# Designing a minibinder against an archaeal biotin carboxyl carrier protein

The target is the biotin carboxyl carrier protein of acetyl-CoA carboxylase, from Archaea.

Target sequence: MTDIRTVIIDGEEFSVEIETDGDKYLATIDGQTFSFSIPDAKNNAPRKRGSGGKRKRSGTVSASMPGKVVTVEVRVGDKVQEGQTILILEAMKMQNEVAAPITGIVSKVSCEDGMSVEANVPLVVIDPIDENED

Starting minibinder sequence: SNGGLKMRIRTFKISKYILMALVFAELKSDDELKEVLTEATLHVLVRAVRNGLNVKKADLFINYRLKDGVYYDEYTIPIKKLNQ

Here is the predicted structure of the unmutated complex.
């Protein structure tokens, strides 16, 4: 399926050719083609405000982009709550807080202050607590 | 000027092989999340191409921070450039 979308930037129009290939989008701009997939909390099911797409049911915390660990704020054995800052990552010249994806106990820390990391490298593992089953 | 998507885009060259974009956008509703992220991704790509982005590998990452009050929902979309 191929479609053309118009993108307006600073009052100027640009045409983008878009094709869907399964779960991937192919966008062609000025003869350059890019492939990407939109991350999803499973199904694009309607979601409540305030709990958006930051949740990943897994307790593994990975760097979302290449960067440098500024501060690790947790240690193995620490209890953390969902949304609690567990480390600070410097990327794109900005300090970015990385939050716990679930409430639980830190079972592994694989990073330290000043460490350079790549995207999707595991940094912290959190084991859920008080969860019998859903 | 009025499409319901407000976006601030900053691109950073971290190395000769890694280019990143930070997109800050305000989410309107959960039902439109996928379409919002798609549209924002297209805006980032057009800006990057028009500014002479030369990404040869899948080394472009777009980090979205979707504002909800004082908190952010965060997504990272890896972008792979295909053929020439």
């Amino acid at each position: 399926m191929t479609d053309i979308r118009t993108v307006i930037i600073d009052g100027e129009e640009f045409s983008v050719e878009i094709e869907t290939d399964g779960d991937k989008y192919l966008a062609t701009i000025d003869g350059q083609t890019f492939s990407f997939s939109i991350p999803d909390a499973k199904n694009n099911a309607p979601r409540k405000r305030g709990s958006g797409g930051k949740r990943k049911r897994s307790g593994t915390v990975s760097a979302s982009m290449p960067g440098k660990v500024v501060t690790v704020e947790v240690r193995v054995g620490d209890k953390v709550q969902e949304g609690q800052t567990i480390l600070i990552l410097e990327a794109m010249k900005m300090q970015n807080e990385v939050a716990a994806p679930i409430t639980g106990i830190v079972s592994k820390v694989s990073c330290e202050d000043g460490m350079s990391v790549e995207a999707n490298v595991p940094l912290v593992v959190i084991d859920p607590i008080d969860e019998n089953e859903d | 000027s009025n499409g319901g998507l407000k976006m601030r885009i900053r691109t950073f060259k971290i190395s000769k092989y890694i280019l990143m974009a930070l997109v800050f956008a305000e989410l309107k509703s959960d039902d439109e999340l996928k379409e919002v992220l798609t549209e924002a991704t297209l805006h980032v790509l057009v800006r990057a191409v028009r500014n002479g982005l030369n990404v040869k590998k899948a080394d472009l990452f777009i980090n979205y921070r979707l504002k909800d009050g004082v908190y952010y929902d965060e997504y990272t979309i890896p972008i792979k450039k295909l053929n020439q």

All structures and effects described here are computed predictions, and none has been verified by experiment.

## Leu42→Val/Arg50→Ser

Leu42→Val/Arg50→Ser is predicted to impair binding, and the design is set aside. In the parent sequence, both residues sit on the binder's helix: Leu42 rests against target Ile18 and Phe36, while Arg50 lies on target Phe14 and forms a salt bridge with Glu12. The mutant has no reliable placement, plausibly because valine reaches less far and serine cannot replace the charge.

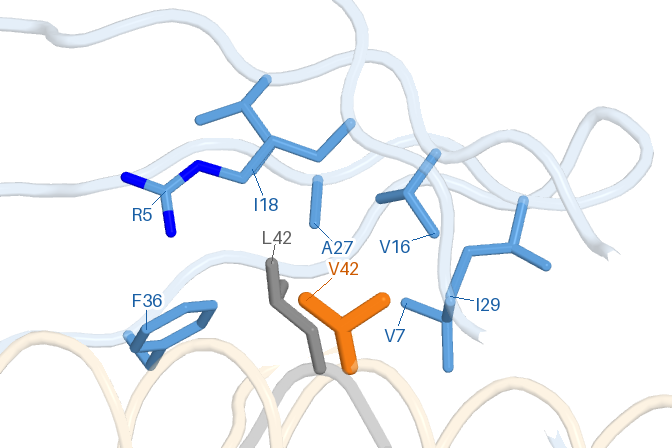
Leu42→Val on the parent's pose near target Ile18 and Phe36, with the old side chain gray, the new one orange and target residues blue. Dashes in these pictures mark polar contacts in a single prediction; the text counts only contacts that most of the models share.

## Thr76→Leu/Leu82→Gln

Thr76→Leu/Leu82→Gln is predicted to be very damaging. Binder Thr76 hydrogen-bonds to the backbone of target Ser64, while binder Leu82 pairs its backbone with target Thr33 and leans on Thr33 and Ser35. Leucine lacks threonine's hydroxyl and glutamine offers less nonpolar surface, but with the complex unresolved, neither can be singled out.

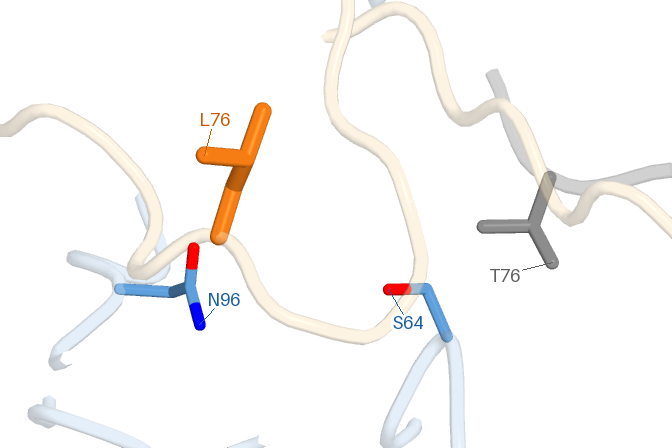
Thr76→Leu on the parent's pose, with target Ser64 and Asn96.

## Asp30→His/Arg50→Trp

With Asp30→His/Arg50→Trp, the modelled interaction gets much weaker. Binder Asp30 only grazes target Arg47, so the likelier cause is at position 50, where a bulky, neutral tryptophan cannot form the salt bridge to target Glu12. No dependable pose emerges to check this.

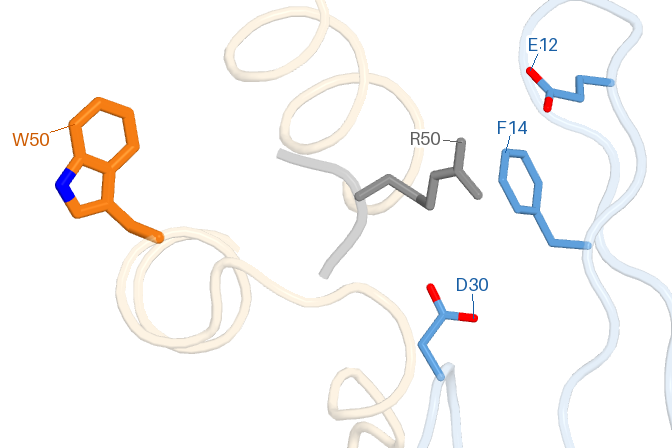
Arg50→Trp on the parent's pose, with target Glu12, Phe14 and Asp30.

## Leu42→Ile/Tyr75→Trp

Leu42→Ile/Tyr75→Trp is predicted to bind worse, with an uncertain binding mode. Isoleucine keeps leucine's size but branches nearer the backbone, which may fit target Ile18 and Phe36 less well. Tryptophan also enlarges the binder ring that lies against target Pro39, so either mutation could be responsible.

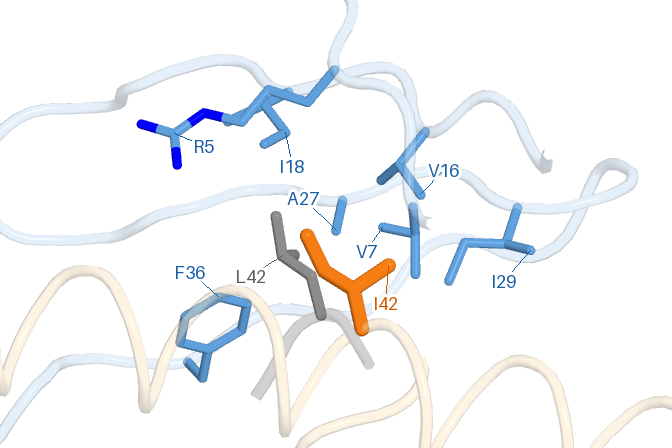
Leu42→Ile on the parent's pose, near target Val16, Ile18 and Phe36.

## Ala21→Ser/Lys34→Arg

Ala21→Ser/Lys34→Arg is predicted to be tolerated, without displacing the parent sequence. Binder position 21 makes no lasting contact either way. Where Lys34 packs against target Tyr25 and Ile38, arginine hydrogen-bonds to Tyr25 and the Ile38 backbone. The binder shifts, gaining a salt bridge from its Glu35 to target Arg5 but losing the Thr76 hydrogen bond, so the changes may cancel.

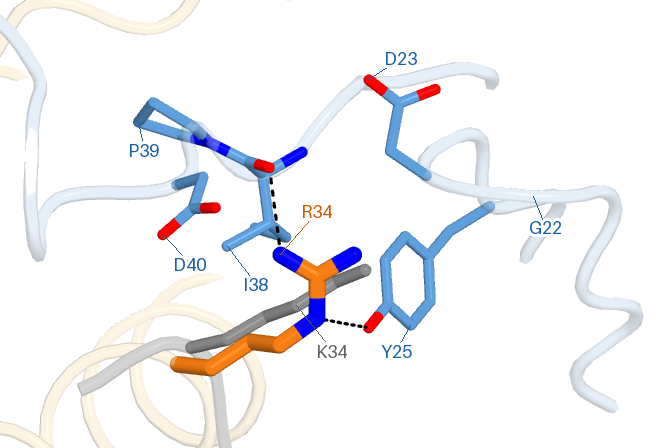
Lys34→Arg with the parent overlaid on the new pose, near target Tyr25 and Ile38.

## Tyr75→Phe/Leu82→Arg

Tyr75→Phe/Leu82→Arg is predicted to impair binding severely, leaving no convincing complex. Phenylalanine keeps the ring that meets target Pro39 and removes only a hydroxyl. Arginine is the bigger change, placing a charge where leucine covers target Thr33 and Ser35, although its effect is not isolated.

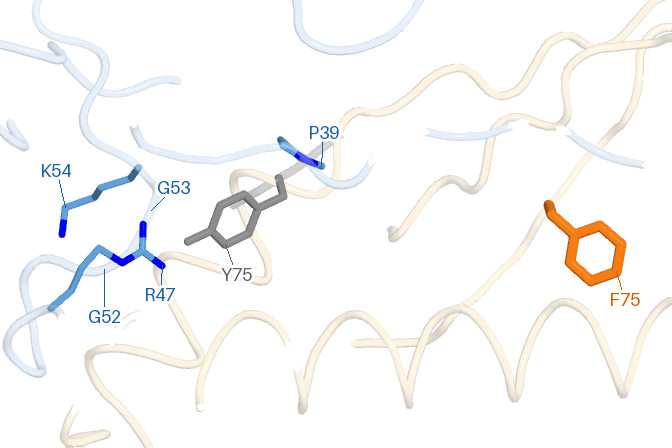
Tyr75→Phe on the parent's pose, near target Pro39 and Arg47.

## Arg47→Leu/Arg50→Lys

Arg47→Leu/Arg50→Lys leaves the modelled interaction about as strong, and the parent sequence stays. Binder Leu47 touches target Ile9 as arginine does, and Lys50 preserves both the Glu12 salt bridge and the Phe14 contact. This suggests that a long, positive side chain is what position 50 needs. The binder moves, its Leu53 backbone gaining a hydrogen bond to target Gln32 while Lys34 leaves target Tyr25 and Thr76 loses its hydrogen bond.

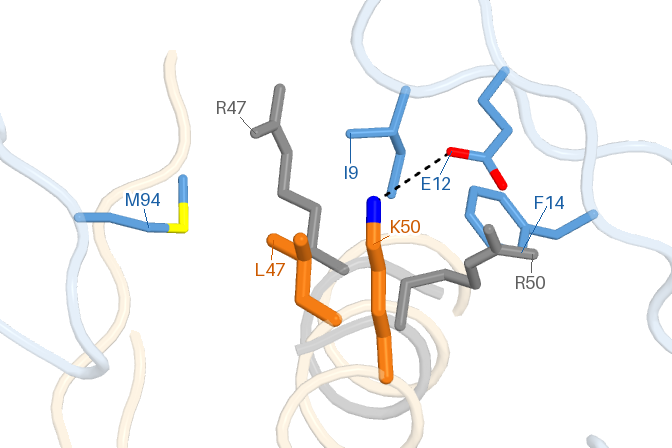
Arg47→Leu/Arg50→Lys with the parent overlaid on the new pose, near target Ile9, Glu12 and Phe14.

## Leu42→Tyr/Arg50→His/Tyr72→Asp/Asp73→Ser

Leu42→Tyr/Arg50→His/Tyr72→Asp/Asp73→Ser is predicted to bind far worse, and cannot be positioned with confidence. Binder residues 72 and 73 have no stable target contact in the parent sequence, which points to the helix. Tyrosine may crowd target Ile18 and Phe36, and histidine, short and mostly neutral, is a poor partner for target Glu12.

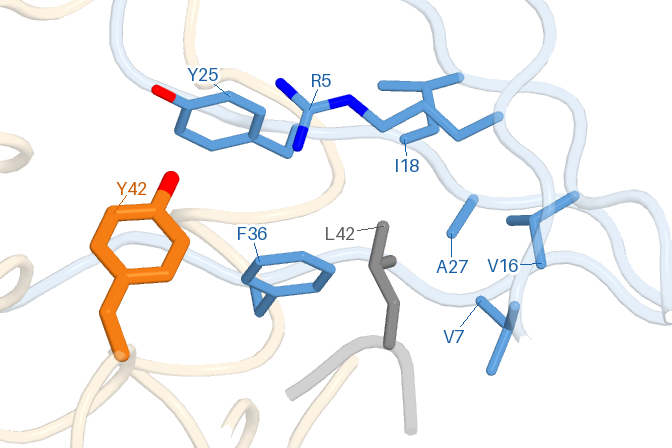
Leu42→Tyr on the parent's pose, near target Ile18, Tyr25 and Phe36.

## Asp30→Tyr/Val46→Ile/Leu82→Ala/Gln84→Ser

Asp30→Tyr/Val46→Ile/Leu82→Ala/Gln84→Ser is predicted to be strongly damaging, and the binding mode becomes unclear. Binder Asp30 and Gln84 only skim the target. Val46, however, nestles among target Val7, Ile9, Phe14 and Ile29, where isoleucine may be too large. Alanine at 82 also removes most of the side chain that covers target Thr33 and Ser35.

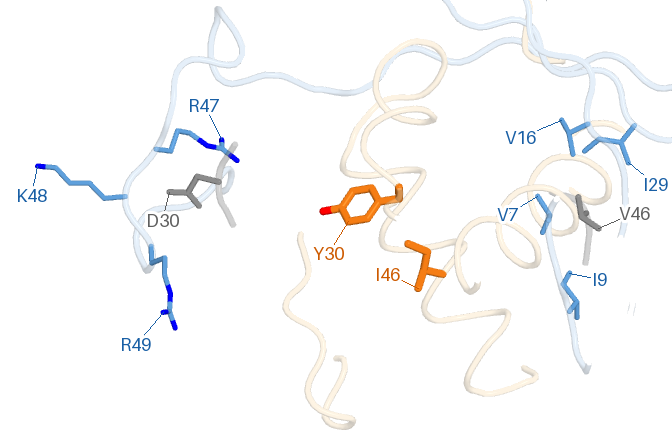
Val46→Ile and Asp30→Tyr on the parent's pose, with target Val7, Ile9, Ile29 and Arg47.

## Ile18→Thr/Glu74→Ile

The modelled interaction gets weaker with Ile18→Thr/Glu74→Ile. Binder position 18 loses a faint contact with target Pro66, while position 74 goes from brushing target Ser64 to packing against Phe36 and Pro39. The binder shifts and gains the Glu35 salt bridge to target Arg5, but its Lys34 and Thr38 leave target Tyr25 and Thr76 loses its hydrogen bond. These losses may outweigh the new packing.

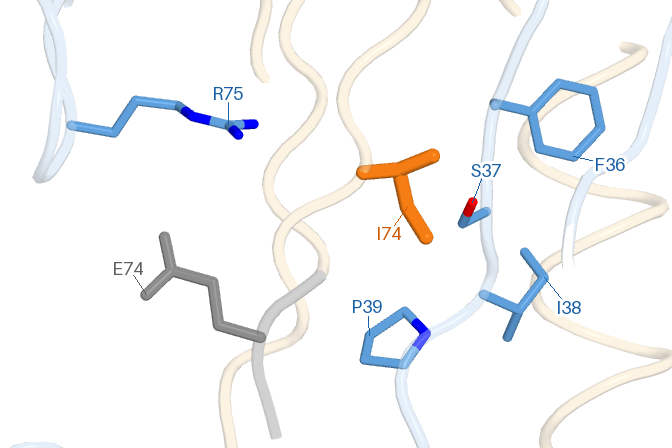
Glu74→Ile with the parent overlaid on the new pose, near target Phe36 and Pro39.

## Thr38→Ile/Asn63→Pro

Thr38→Ile/Asn63→Pro is predicted to be highly advantageous, and becomes the parent sequence. On the binder's helix, Thr38 contacts target Tyr25, whereas isoleucine reaches both Tyr25 and the target's own Ile38. Trading a hydroxyl for more hydrocarbon plausibly suits this nonpolar patch. Proline gives up Asn63's slight touch on target Ser64, though it could act through the binder's backbone.

The pose also changes. Binder Glu35 and Leu42 engage target Arg5, and Tyr72 meets target Thr60, while Lys34 loses its packing and Thr76 its hydrogen bond.

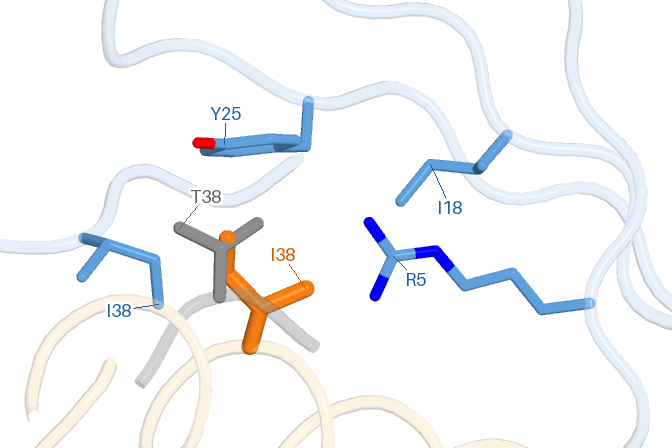
Thr38→Ile with the earlier binder overlaid on the new pose, near target Tyr25 and Ile38.

## Phe12→His/Leu33→Glu/Glu35→Phe/Leu45→Glu

Phe12→His/Leu33→Glu/Glu35→Phe/Leu45→Glu is predicted to bind much worse, with no trustworthy arrangement of the chains. Binder Phe12 and Leu33 have little or no target contact, though they may support the fold. Phe35 cannot form the salt bridge to target Arg5, and Glu45 would press a charge against target Phe34 and Phe36, which is probably costly.

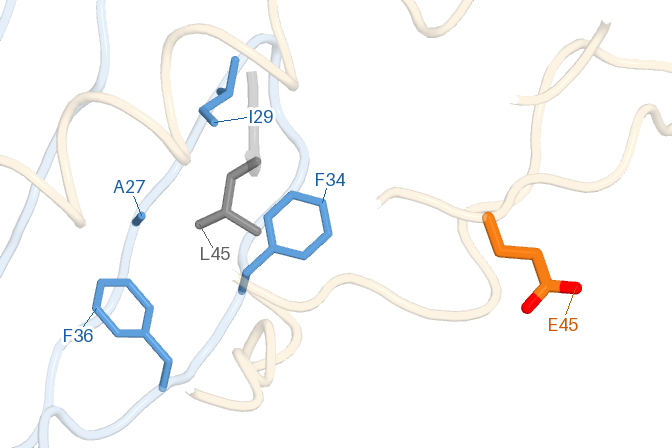
Leu45→Glu on the parent's pose, near target Phe34 and Phe36.

## Ile14→Arg/Val46→Ala/Pro63→Asn/Lys80→Glu

Ile14→Arg/Val46→Ala/Pro63→Asn/Lys80→Glu is predicted to improve binding, and is carried forward as the parent sequence. Binder Ala46 keeps target Val7, Ile9 and Phe14 but no longer reaches Ile29. Binder His43 and Arg50 now meet target Ile9, and Arg50 also meets Asp10, although Leu42 leaves target Arg5. A smaller residue at 46 may let the helix settle closer, but the credit cannot be divided among these mutations.

Binder position 14 stays out of contact, and Glu80 retains the backbone hydrogen bond to target Ser35. The restored Asn63 just brushes target Thr60, hinting that the earlier gain owes more to isoleucine than to proline.

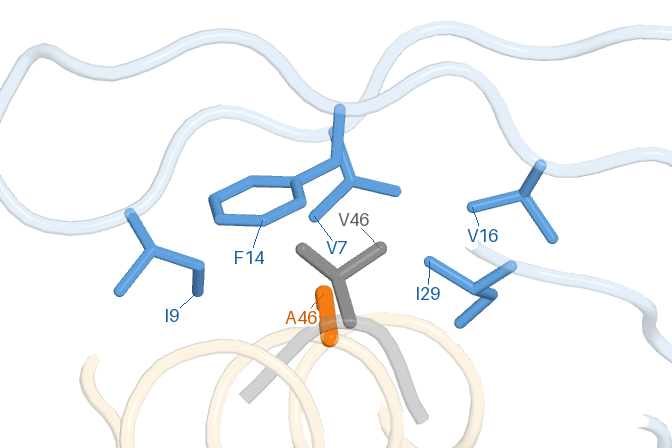
Val46→Ala with target Val7, Ile9, Phe14, Val16 and Ile29.

## Leu22→Asn/Arg65→Tyr

Leu22→Asn/Arg65→Tyr is predicted to be neutral and is not kept. Binder Leu22 lies against target Asn120 and Pro122, whereas asparagine only skims Ala119 and Asn120. Position 65 stays clear of the target, and a shift takes binder Tyr72 off target Val125. These contacts appear to contribute little.

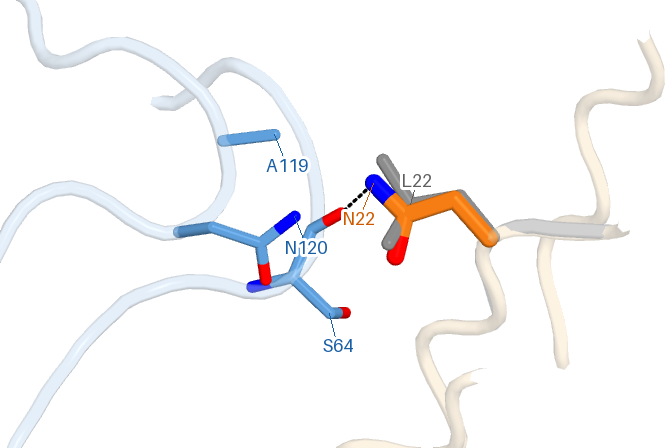
Leu22→Asn with the parent overlaid on the new pose, near target Ala119 and Asn120.

## Glu39→Arg/Leu45→Val

With Glu39→Arg/Leu45→Val, the modelled interaction gets far weaker. Binder Glu39 forms a salt bridge with target Arg5, and arginine puts a like charge there instead. Val45 keeps target Phe34 but falls short of Phe36. The binder shifts, and its Leu22, Leu42 and Ala46 lose target Pro122, Val16 and Phe14, respectively. Repulsion and poorer packing could both contribute.

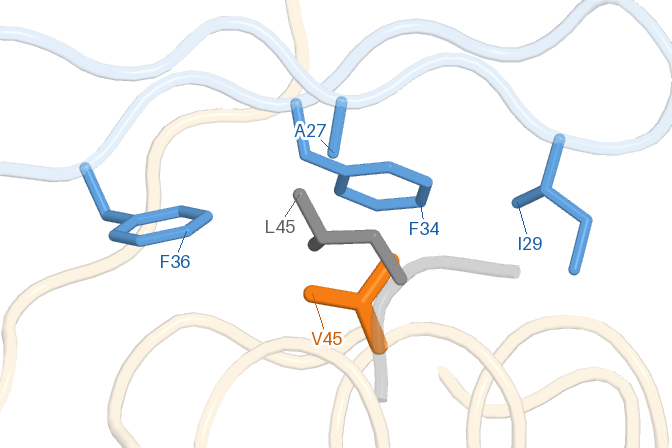
Leu45→Val with target Ala27, Ile29, Phe34 and Phe36.

## Asn63→Ile/Tyr64→Gln

Asn63→Ile/Tyr64→Gln is predicted to be tolerated, and the parent sequence stands. On this binder strand, position 63 loses its glancing contact with target Thr60 and position 64 gains one with target Arg47. Binder Leu22, Tyr72 and Tyr75 slip off target Pro122, Val125 and Pro39, apparently at little cost.

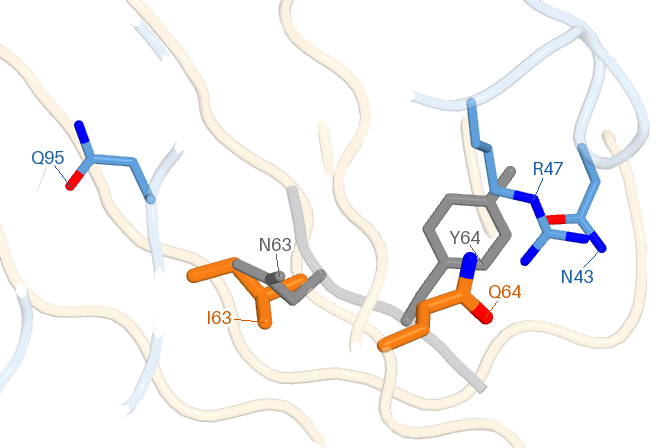
Asn63→Ile/Tyr64→Gln with the parent overlaid on the new pose, near target Asn43, Arg47 and Gln95.

## Tyr64→Ser/Glu74→Lys

Tyr64→Ser/Glu74→Lys is predicted to bind about equally well and is not adopted. Binder Ser64 grazes target Arg47, and Lys74 loses glutamate's marginal contact with target Lys108. In the shifted pose, binder Asp68, Val70 and Asp73 engage target Arg49, Gly50 and Arg47, while Leu22 and Tyr72 again leave target Pro122 and Val125. This edge of the interface seems to accept several arrangements.

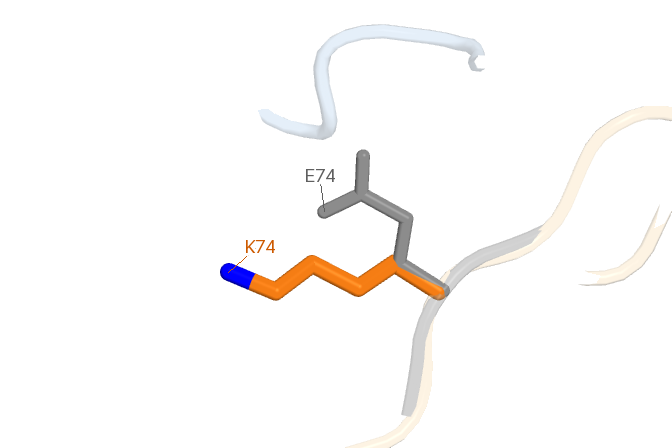
Glu74→Lys with the parent overlaid on the new pose, with no target residue near enough to draw.

## Ile14→Arg/Thr38→Ile/Val46→Ala/Lys80→Glu

The best design carries Ile14→Arg/Thr38→Ile/Val46→Ala/Lys80→Glu. It is predicted to bind far better than the starting sequence, with a confidently modelled interface.

Final sequence: SNGGLKMRIRTFKRSKYILMALVFAELKSDDELKEVLIEATLHVLARAVRNGLNVKKADLFINYRLKDGVYYDEYTIPIEKLNQ

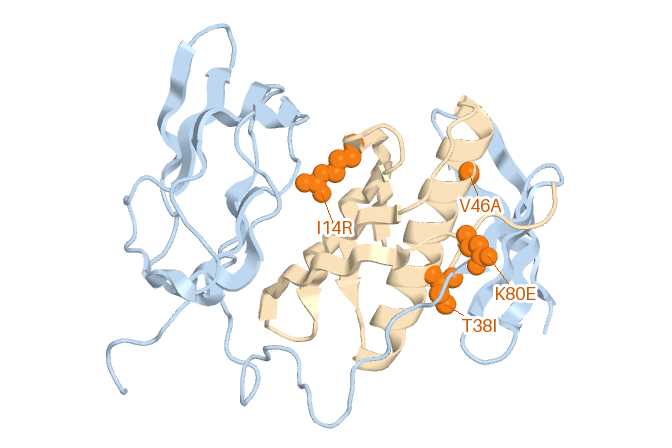
The final complex, with the target pale blue, the binder pale orange and side chains that differ from the start as orange spheres.

## What this target wants from a binder

The predictions favor a helix laid across the target's nonpolar strands, though every preference is inferred from combined mutations. On the binder, they favor isoleucine at 38 against target Tyr25 and Ile38, leucine at 42 against Val16, Ile18 and Phe36, leucine at 45 against Phe34 and Phe36, and a small residue at 46 beside Val7, Ile9 and Phe14.

Complementary charges flank this core: acidic binder residues at 35 and 39 face target Arg5, and arginine or lysine at 50 faces target Glu12. Near the binder's C-terminus, Ile77 and Ile79 cover target Phe36, and the backbones of residues 80 and 82 pair with target Ser35 and Thr33. Leu82 is worth keeping, since every design that replaces it is predicted to bind far worse. Binder positions 22, 63 and 64 look more permissive.

The predictions argue against reshaping Leu42, shortening or charging Leu45, enlarging residue 46, removing the positive charge at 50, or placing a positive charge opposite target Arg5.